Nanobody substitutions against a Pyrobaculum SCP2 domain-containing protein

The target was an SCP2 domain-containing protein from Pyrobaculum, with this sequence: MFKPTQGWASGLCKNLQYEGAEGVFVIRAVNAPLEISKTGVLTLLLEFVGGKCSRALLAEGDQNGDYIIEGNYDVFMKIFEGSLPAFAAFALGKIRLVKGSLSRLADYMPLALAIVEEARRVAGYK

The starting nanobody, numbered sequentially along the chain like the target, was: EVQLVESGGGLVQAGGSLRLSCVASGIDISSHNLAWYRQPPGNERDWVATIYPSSTMYADSVKGRFTVSRDNAKNTLYLQMNSLEPEDTATYYCWDEKLMIWGQGTLVTVSS

All structures and binding outcomes described here are computational predictions, and none has been measured.

1. The first mutant, T50S/E97I, scored far below the starting design, which remained the parent. The nanobody's Thr50, in CDR2, had packed against the target's Phe87, while Glu97, in CDR3, only grazed the same ring. The mutant could not be placed reliably on the target, so its new contacts were unknown. Serine lacks threonine's methyl group, and isoleucine replaces an acid with a branched hydrocarbon, but either change could have been responsible.

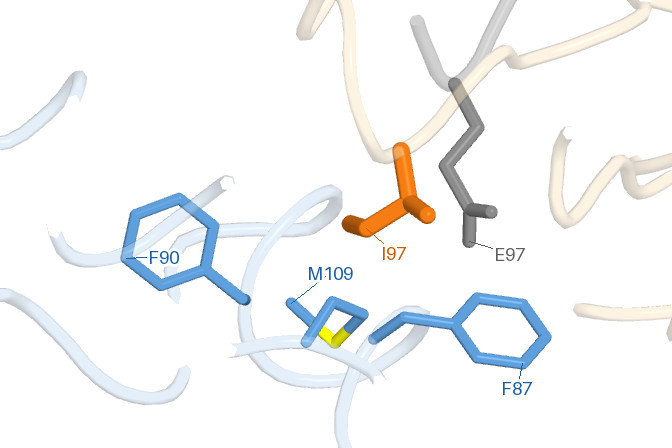
E97I beside the target's Phe87, Phe90 and Met109, with the old side chain in gray, the new one in orange and target residues in blue. Dashes in these pictures mark polar contacts in a single prediction; the text goes by what most predictions agree on, which may be fewer bonds.

2. With W95D/E97L, both in CDR3, predicted affinity fell sharply, and the parent was kept. The nanobody's Trp95 had rested on the target's Ala91, and no dependable pose emerged once it was replaced. An alanine leaves room for a broad ring to lie against a helix, whereas aspartate covers little surface and is costly to bury. That was a plausible cause, although leucine at position 97 may also have contributed.

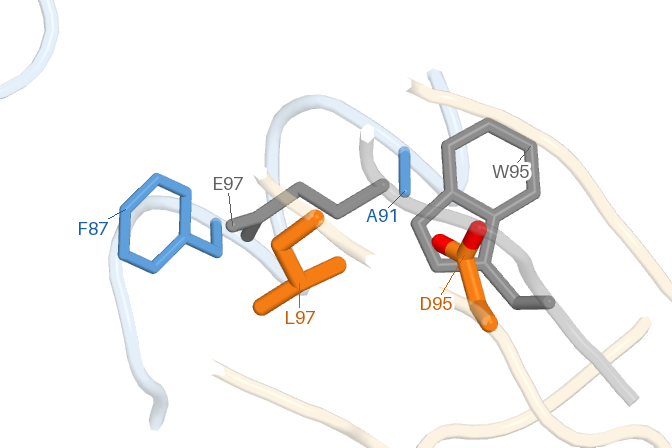
W95D and E97L with the target's Phe87 and Ala91.

3. M57E/L99A was much less likely to bind than the parent, by the model, and was dropped. In the nanobody, Met57 of CDR2 had packed on the target's Phe87, while Leu99 of CDR3 had no consistent contact. The mutant's position on the target was uncertain. Putting a carboxylate where a flexible, nonpolar side chain had met an aromatic ring seemed the likelier problem, though shortening Leu99 could have altered the loop.

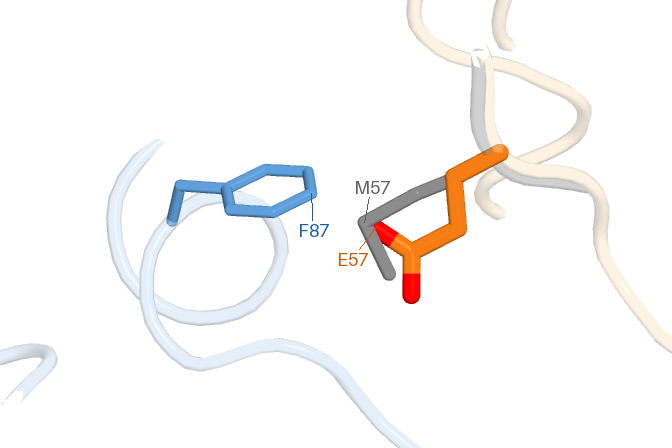
M57E near the target's Phe87, with the mutant superimposed on the parent's pose.

4. For T50I/Y52F/E97Y, computed binding went up by a large margin, and this mutant became the parent. The nanobody's Ile50 packed on the target's Phe87, as threonine had. Also in CDR2, Tyr52 had scarcely reached Phe87, but Phe52 packed on the target's Met109 and Leu113. In CDR3, Tyr97 replaced a glancing contact with packing on the target's Phe87, Ala91 and Met109, plus a hydrogen bond to the Phe87 backbone. Two unchanged nanobody residues also engaged: Asn33 packed on the target's Met109, and Lys98 formed a salt bridge with its Asp107. The gain probably reflected fuller coverage of this hydrophobic helical surface, but it could not be assigned to any one substitution.

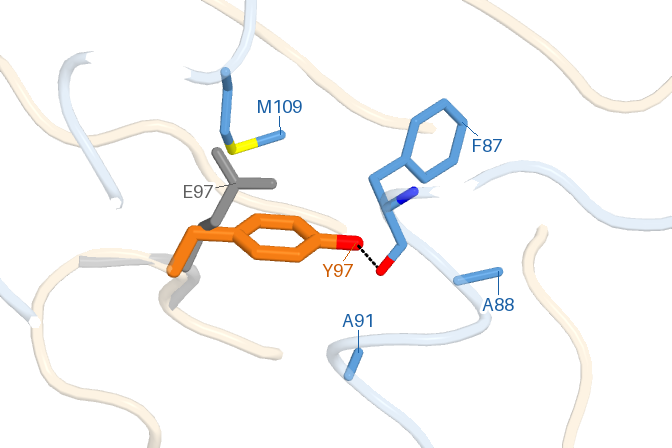
E97Y among the target's Phe87, Ala88, Ala91 and Met109, with the earlier nanobody superimposed on the mutant's pose.

5. N33R/W95P/Y97K had far lower predicted affinity than the new parent and was not carried forward. It replaced three nanobody residues in contact with the target: Asn33 of CDR1 on Met109, Trp95 on Ala91, and Tyr97 across Phe87, Ala91 and Met109. No convincing complex was predicted. Two positive charges now occupied positions that had faced nonpolar side chains, and proline both removed a large ring and constrained the backbone at the base of CDR3. Any of these might have been enough.

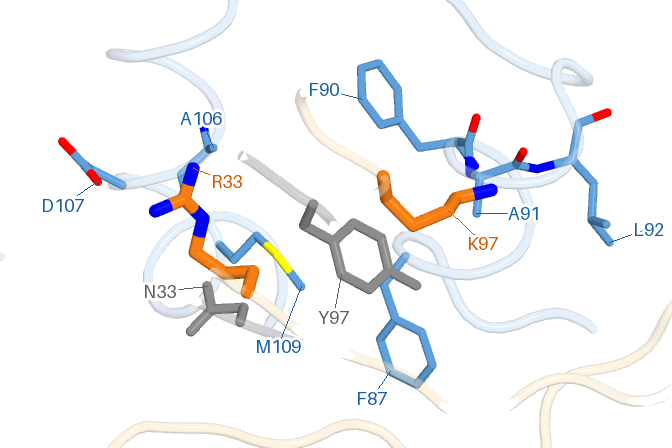
N33R and Y97K, superimposed on the parent's pose, near target residues including Phe87, Ala91, Ala106 and Met109.

6. N33P/I50Y/M100R scored below the parent, which stayed in place. The nanobody's Pro33 packed on the target's Ala106 instead of Met109, and the larger Tyr50 reached both Phe87 and Met109. The unchanged Phe52 left the target's Met109 and Leu113 for Pro110, perhaps displaced by that extra bulk. In CDR3, Met100 had packed on the target's Phe90, whereas Arg100 lay against the target's Leu102. The interface was thus rearranged, and the new contacts apparently did not make up for the old ones.

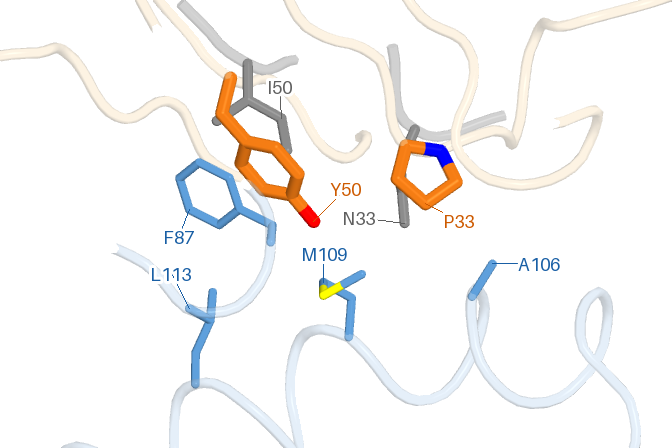
N33P and I50Y with the target's Phe87, Ala106, Met109 and Leu113.

7. Predicted affinity fell steeply with I50L/Y97L, so the parent was retained. The nanobody's Ile50 and Tyr97 had both packed on the target's Phe87, and the mutant had no well-defined pose. Both replacements were hydrophobic, which suggested that hydrophobicity alone was insufficient here. Leucine at 97 lacks the reach, flat face and hydroxyl of tyrosine, while leucine at 50 moves the branch point farther from the backbone.

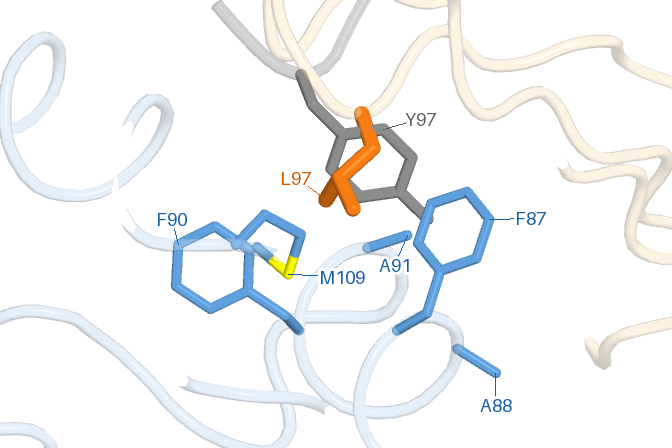
Y97L with the target's Phe87, Ala88, Phe90, Ala91 and Met109.

8. The model rated N33M/Y97W far less likely to bind, and the parent again stood. The nanobody's Asn33 and Tyr97 had shared the target's Met109, and enlarging both gave no trustworthy placement. Tryptophan is aromatic, but it is wider than tyrosine and carries its hydrogen-bond donor in a different place. Crowding around the target's Met109 was a possible explanation, though there were no reliable contacts to check it against.

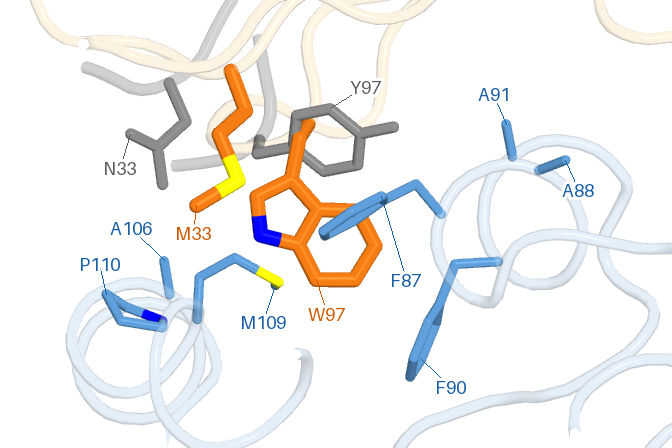
N33M and Y97W near target residues including Phe87, Ala91, Ala106 and Met109.

9. F52Y/Y97F scored far below the parent and was set aside. Chemically, it only moved a hydroxyl from one nanobody ring to another, yet the pose became uncertain. Position 52, which had packed on the target's Met109 and Leu113, regained the tyrosine that made little contact in the starting design. Position 97 lost the group most likely to have hydrogen-bonded to the target's Phe87 backbone. The two effects could not be separated.

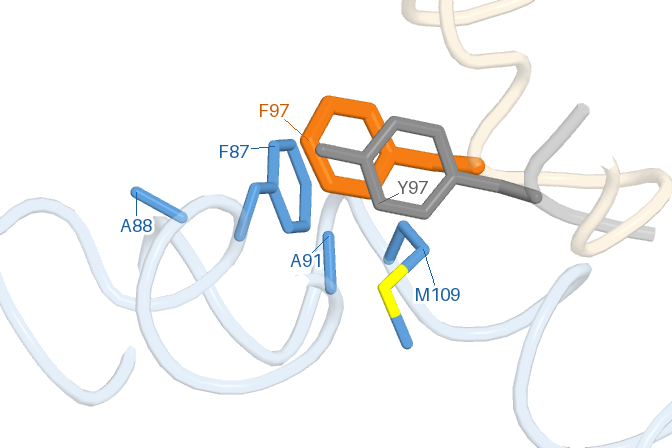
Y97F with the target's Phe87, Ala88, Ala91 and Met109.

10. With I50T/K98N, predicted affinity rose, and the mutant took over as parent. The nanobody's restored Thr50 still packed on the target's Phe87, so isoleucine was not required there. In CDR3, Asn98 packed on the target's Ala106 in place of the salt bridge from Lys98 to Asp107. Elsewhere on the nanobody, Asn33 gained a hydrogen bond to the target's Ala106 backbone, Phe52 reached Phe87, and Met57 reached Leu113. Meanwhile, the nanobody's Tyr97 lost its hydrogen bond, and its framework Trp102 lost contact with the target's Leu92. The shorter side chains may have let the loops settle more snugly. Neither the salt bridge nor the Tyr97 hydrogen bond appeared essential.

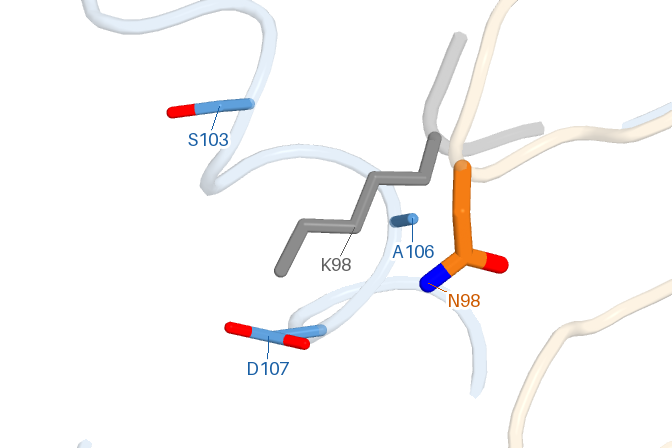
K98N beside the target's Ser103, Ala106 and Asp107.

11. Computed binding went down sharply for D28S/P53T/M57E, leaving the parent unchanged. The nanobody's Asp28 in CDR1 and Pro53 in CDR2 had made no persistent target contact, but Met57 had packed on both Phe87 and Leu113 of the target. As with the earlier M57E mutant, the model found no reliable pose. The repetition pointed toward a charge being poorly suited to this nonpolar spot, although losing Pro53 could also have loosened CDR2.

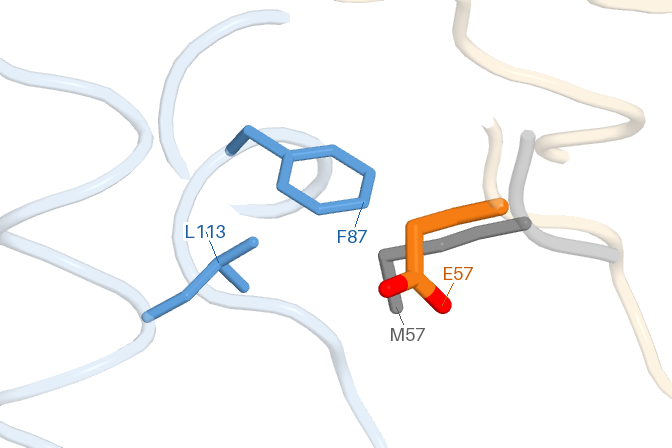
M57E with the target's Phe87 and Leu113.

12. T50I/Y97D had lower predicted affinity than the parent and was discarded. The nanobody's Ile50 kept the contact with the target's Phe87. Where Tyr97 had covered the target's Phe87, Ala91 and Met109, however, the short Asp97 only brushed Ala106 and Met109. The nanobody's Trp102 regained the target's Leu92, but Asn33 stopped packing on Met109, Phe52 on Phe87, and Met57 on Leu113. Loss of the ring probably mattered, though returning to isoleucine may also have undone packing that appeared with I50T/K98N. The pose survived and the drop was milder than for the earlier replacements of Tyr97, which the contacts did not explain.

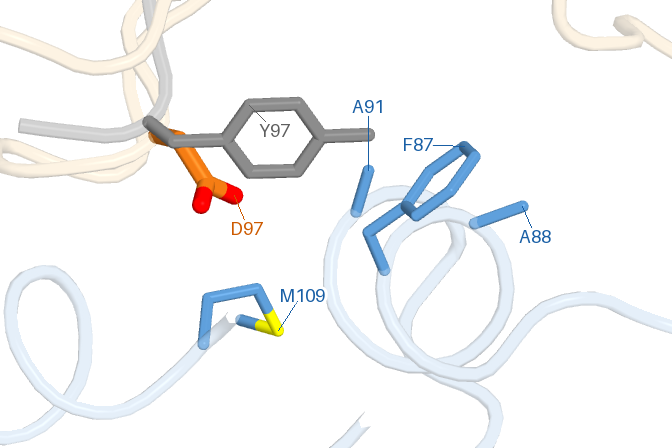
Y97D with the target's Phe87, Ala88, Ala91 and Met109.

13. N33D/F52V/Y97F was, by the model, much less likely to bind, so the parent remained. The mutant could not be positioned with any certainty. Aspartate lacks the amide donor with which the nanobody's Asn33 presumably bonded to the target's Ala106 backbone, and valine is much shorter than the Phe52 that had spanned the target's Phe87, Met109 and Leu113. Phenylalanine at 97 had now appeared in two low-scoring mutants, but both also changed position 52, so the value of the tyrosine hydroxyl stayed unresolved.

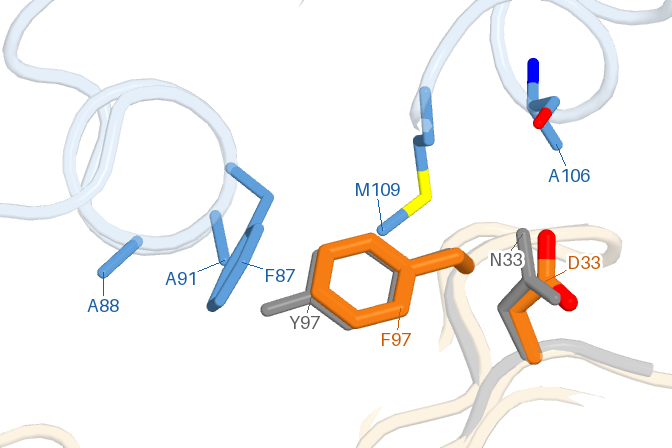
N33D and Y97F, superimposed on the parent's pose, with the target's Phe87, Ala88, Ala91, Ala106 and Met109.

14. For F52R/Y97Q, predicted affinity was far lower, and neither substitution was kept. The nanobody's two rings had together covered the target's Phe87, Ala91, Met109 and Leu113, and without them no clear binding mode emerged. Arginine and glutamine are long, but they are flexible and end in polar groups, for which those target side chains offer no good partners.

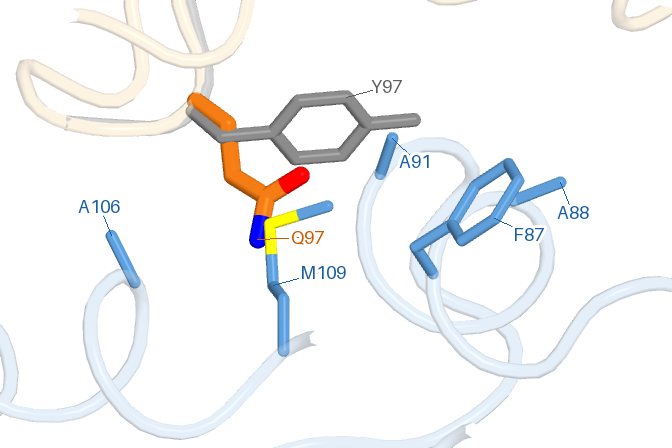
Y97Q, superimposed on the parent's pose, with the target's Phe87, Ala88, Ala91, Ala106 and Met109.

15. F52Y/M57E/Y97E scored far below the parent, which was kept. A pose was still predicted, and it showed a thinner interface. Of their former target partners, the nanobody's Tyr52 retained only Leu113 and Glu97 only Met109, while Glu57 hardly reached Phe87. The nanobody's Asn33 also stopped packing on Met109. All three substituted positions had given up their packing on the target's Phe87, consistent with a hydrophobic patch poorly matched by two acids and an added hydroxyl.

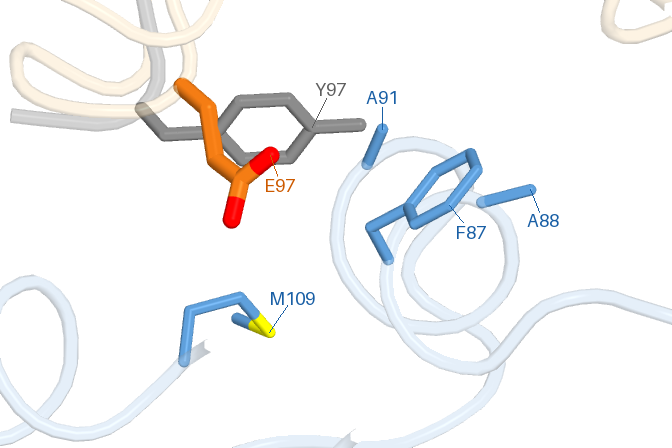
Y97E with the target's Phe87, Ala88, Ala91 and Met109.

16. Computed binding went up with F52L/M100I, and both substitutions were kept. The nanobody's Leu52 packed only on the target's Met109, where phenylalanine had also reached Phe87 and Leu113. In CDR3, Ile100 kept the target's Phe90 but gave up the contact Met100 had made with the target's Leu102. Both side chains touched less of the target, so the contacts did not account for the gain. Leucine may have fitted more easily, or isoleucine may have stiffened the loop, but neither was tested alone.

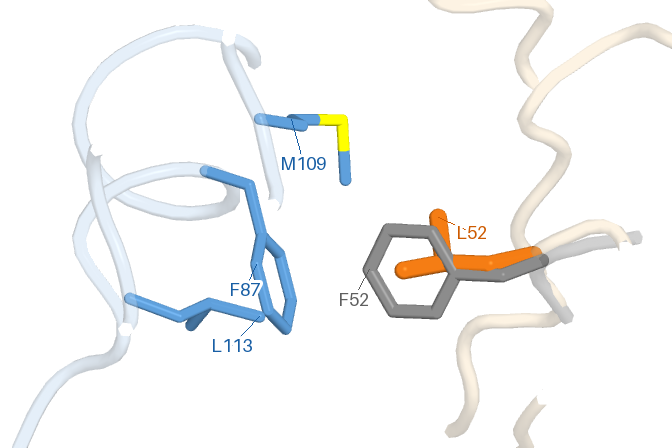
F52L with the target's Phe87, Met109 and Leu113.

That last mutant was the best design of the run. It differed from the start by Y52L/E97Y/K98N/M100I, scored far above it, and had a confidently predicted interface. Its sequence was: EVQLVESGGGLVQAGGSLRLSCVASGIDISSHNLAWYRQPPGNERDWVATILPSSTMYADSVKGRFTVSRDNAKNTLYLQMNSLEPEDTATYYCWDYNLIIWGQGTLVTVSS

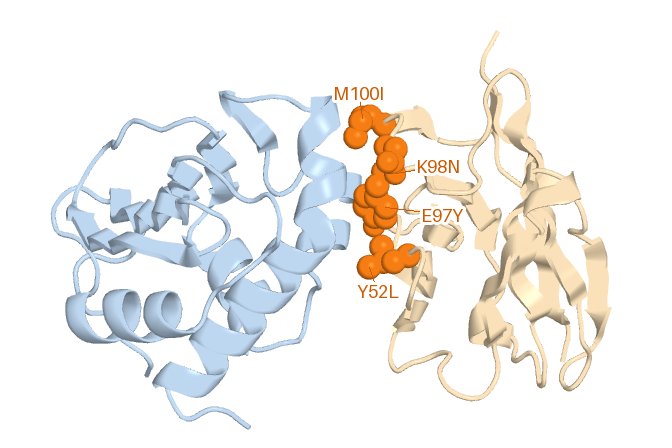
The final complex, with the target in pale blue, the nanobody in pale orange and the side chains that differ from the start as orange spheres.

The predictions favored a binder that covered the target's hydrophobic helical surface, centered on Phe87, Ala91 and Met109, with well-fitted, uncharged side chains. The nanobody's Tyr97 spanned all three, and every mutant that replaced it scored lower, though always with other substitutions present. Around it, the model preferred a compact, beta-branched residue at nanobody position 50 against the target's Phe87, leucine or phenylalanine at 52 against Met109, methionine at 57 against Phe87 and Leu113, and a nonpolar residue at 100 against Phe90. Small neutral amides suited the target's Ala106, where the nanobody's Asn33 hydrogen-bonded to the backbone and Asn98 packed.

The rest of the predicted interface came from the nanobody's Trp95 on the target's Ala91 and from framework residues that were never varied. Of these, Tyr37, Arg45, Trp47 and Trp102 covered the target's Pro85, Phe87, Ala88, Ala91 and Leu92, and Glu44 formed a salt bridge with its Lys94. The predictions argued against charges at nanobody positions 33, 52, 57, 95, 97 and 100, against removing Trp95 or Tyr97, and against assuming that a larger side chain or an extra contact would help.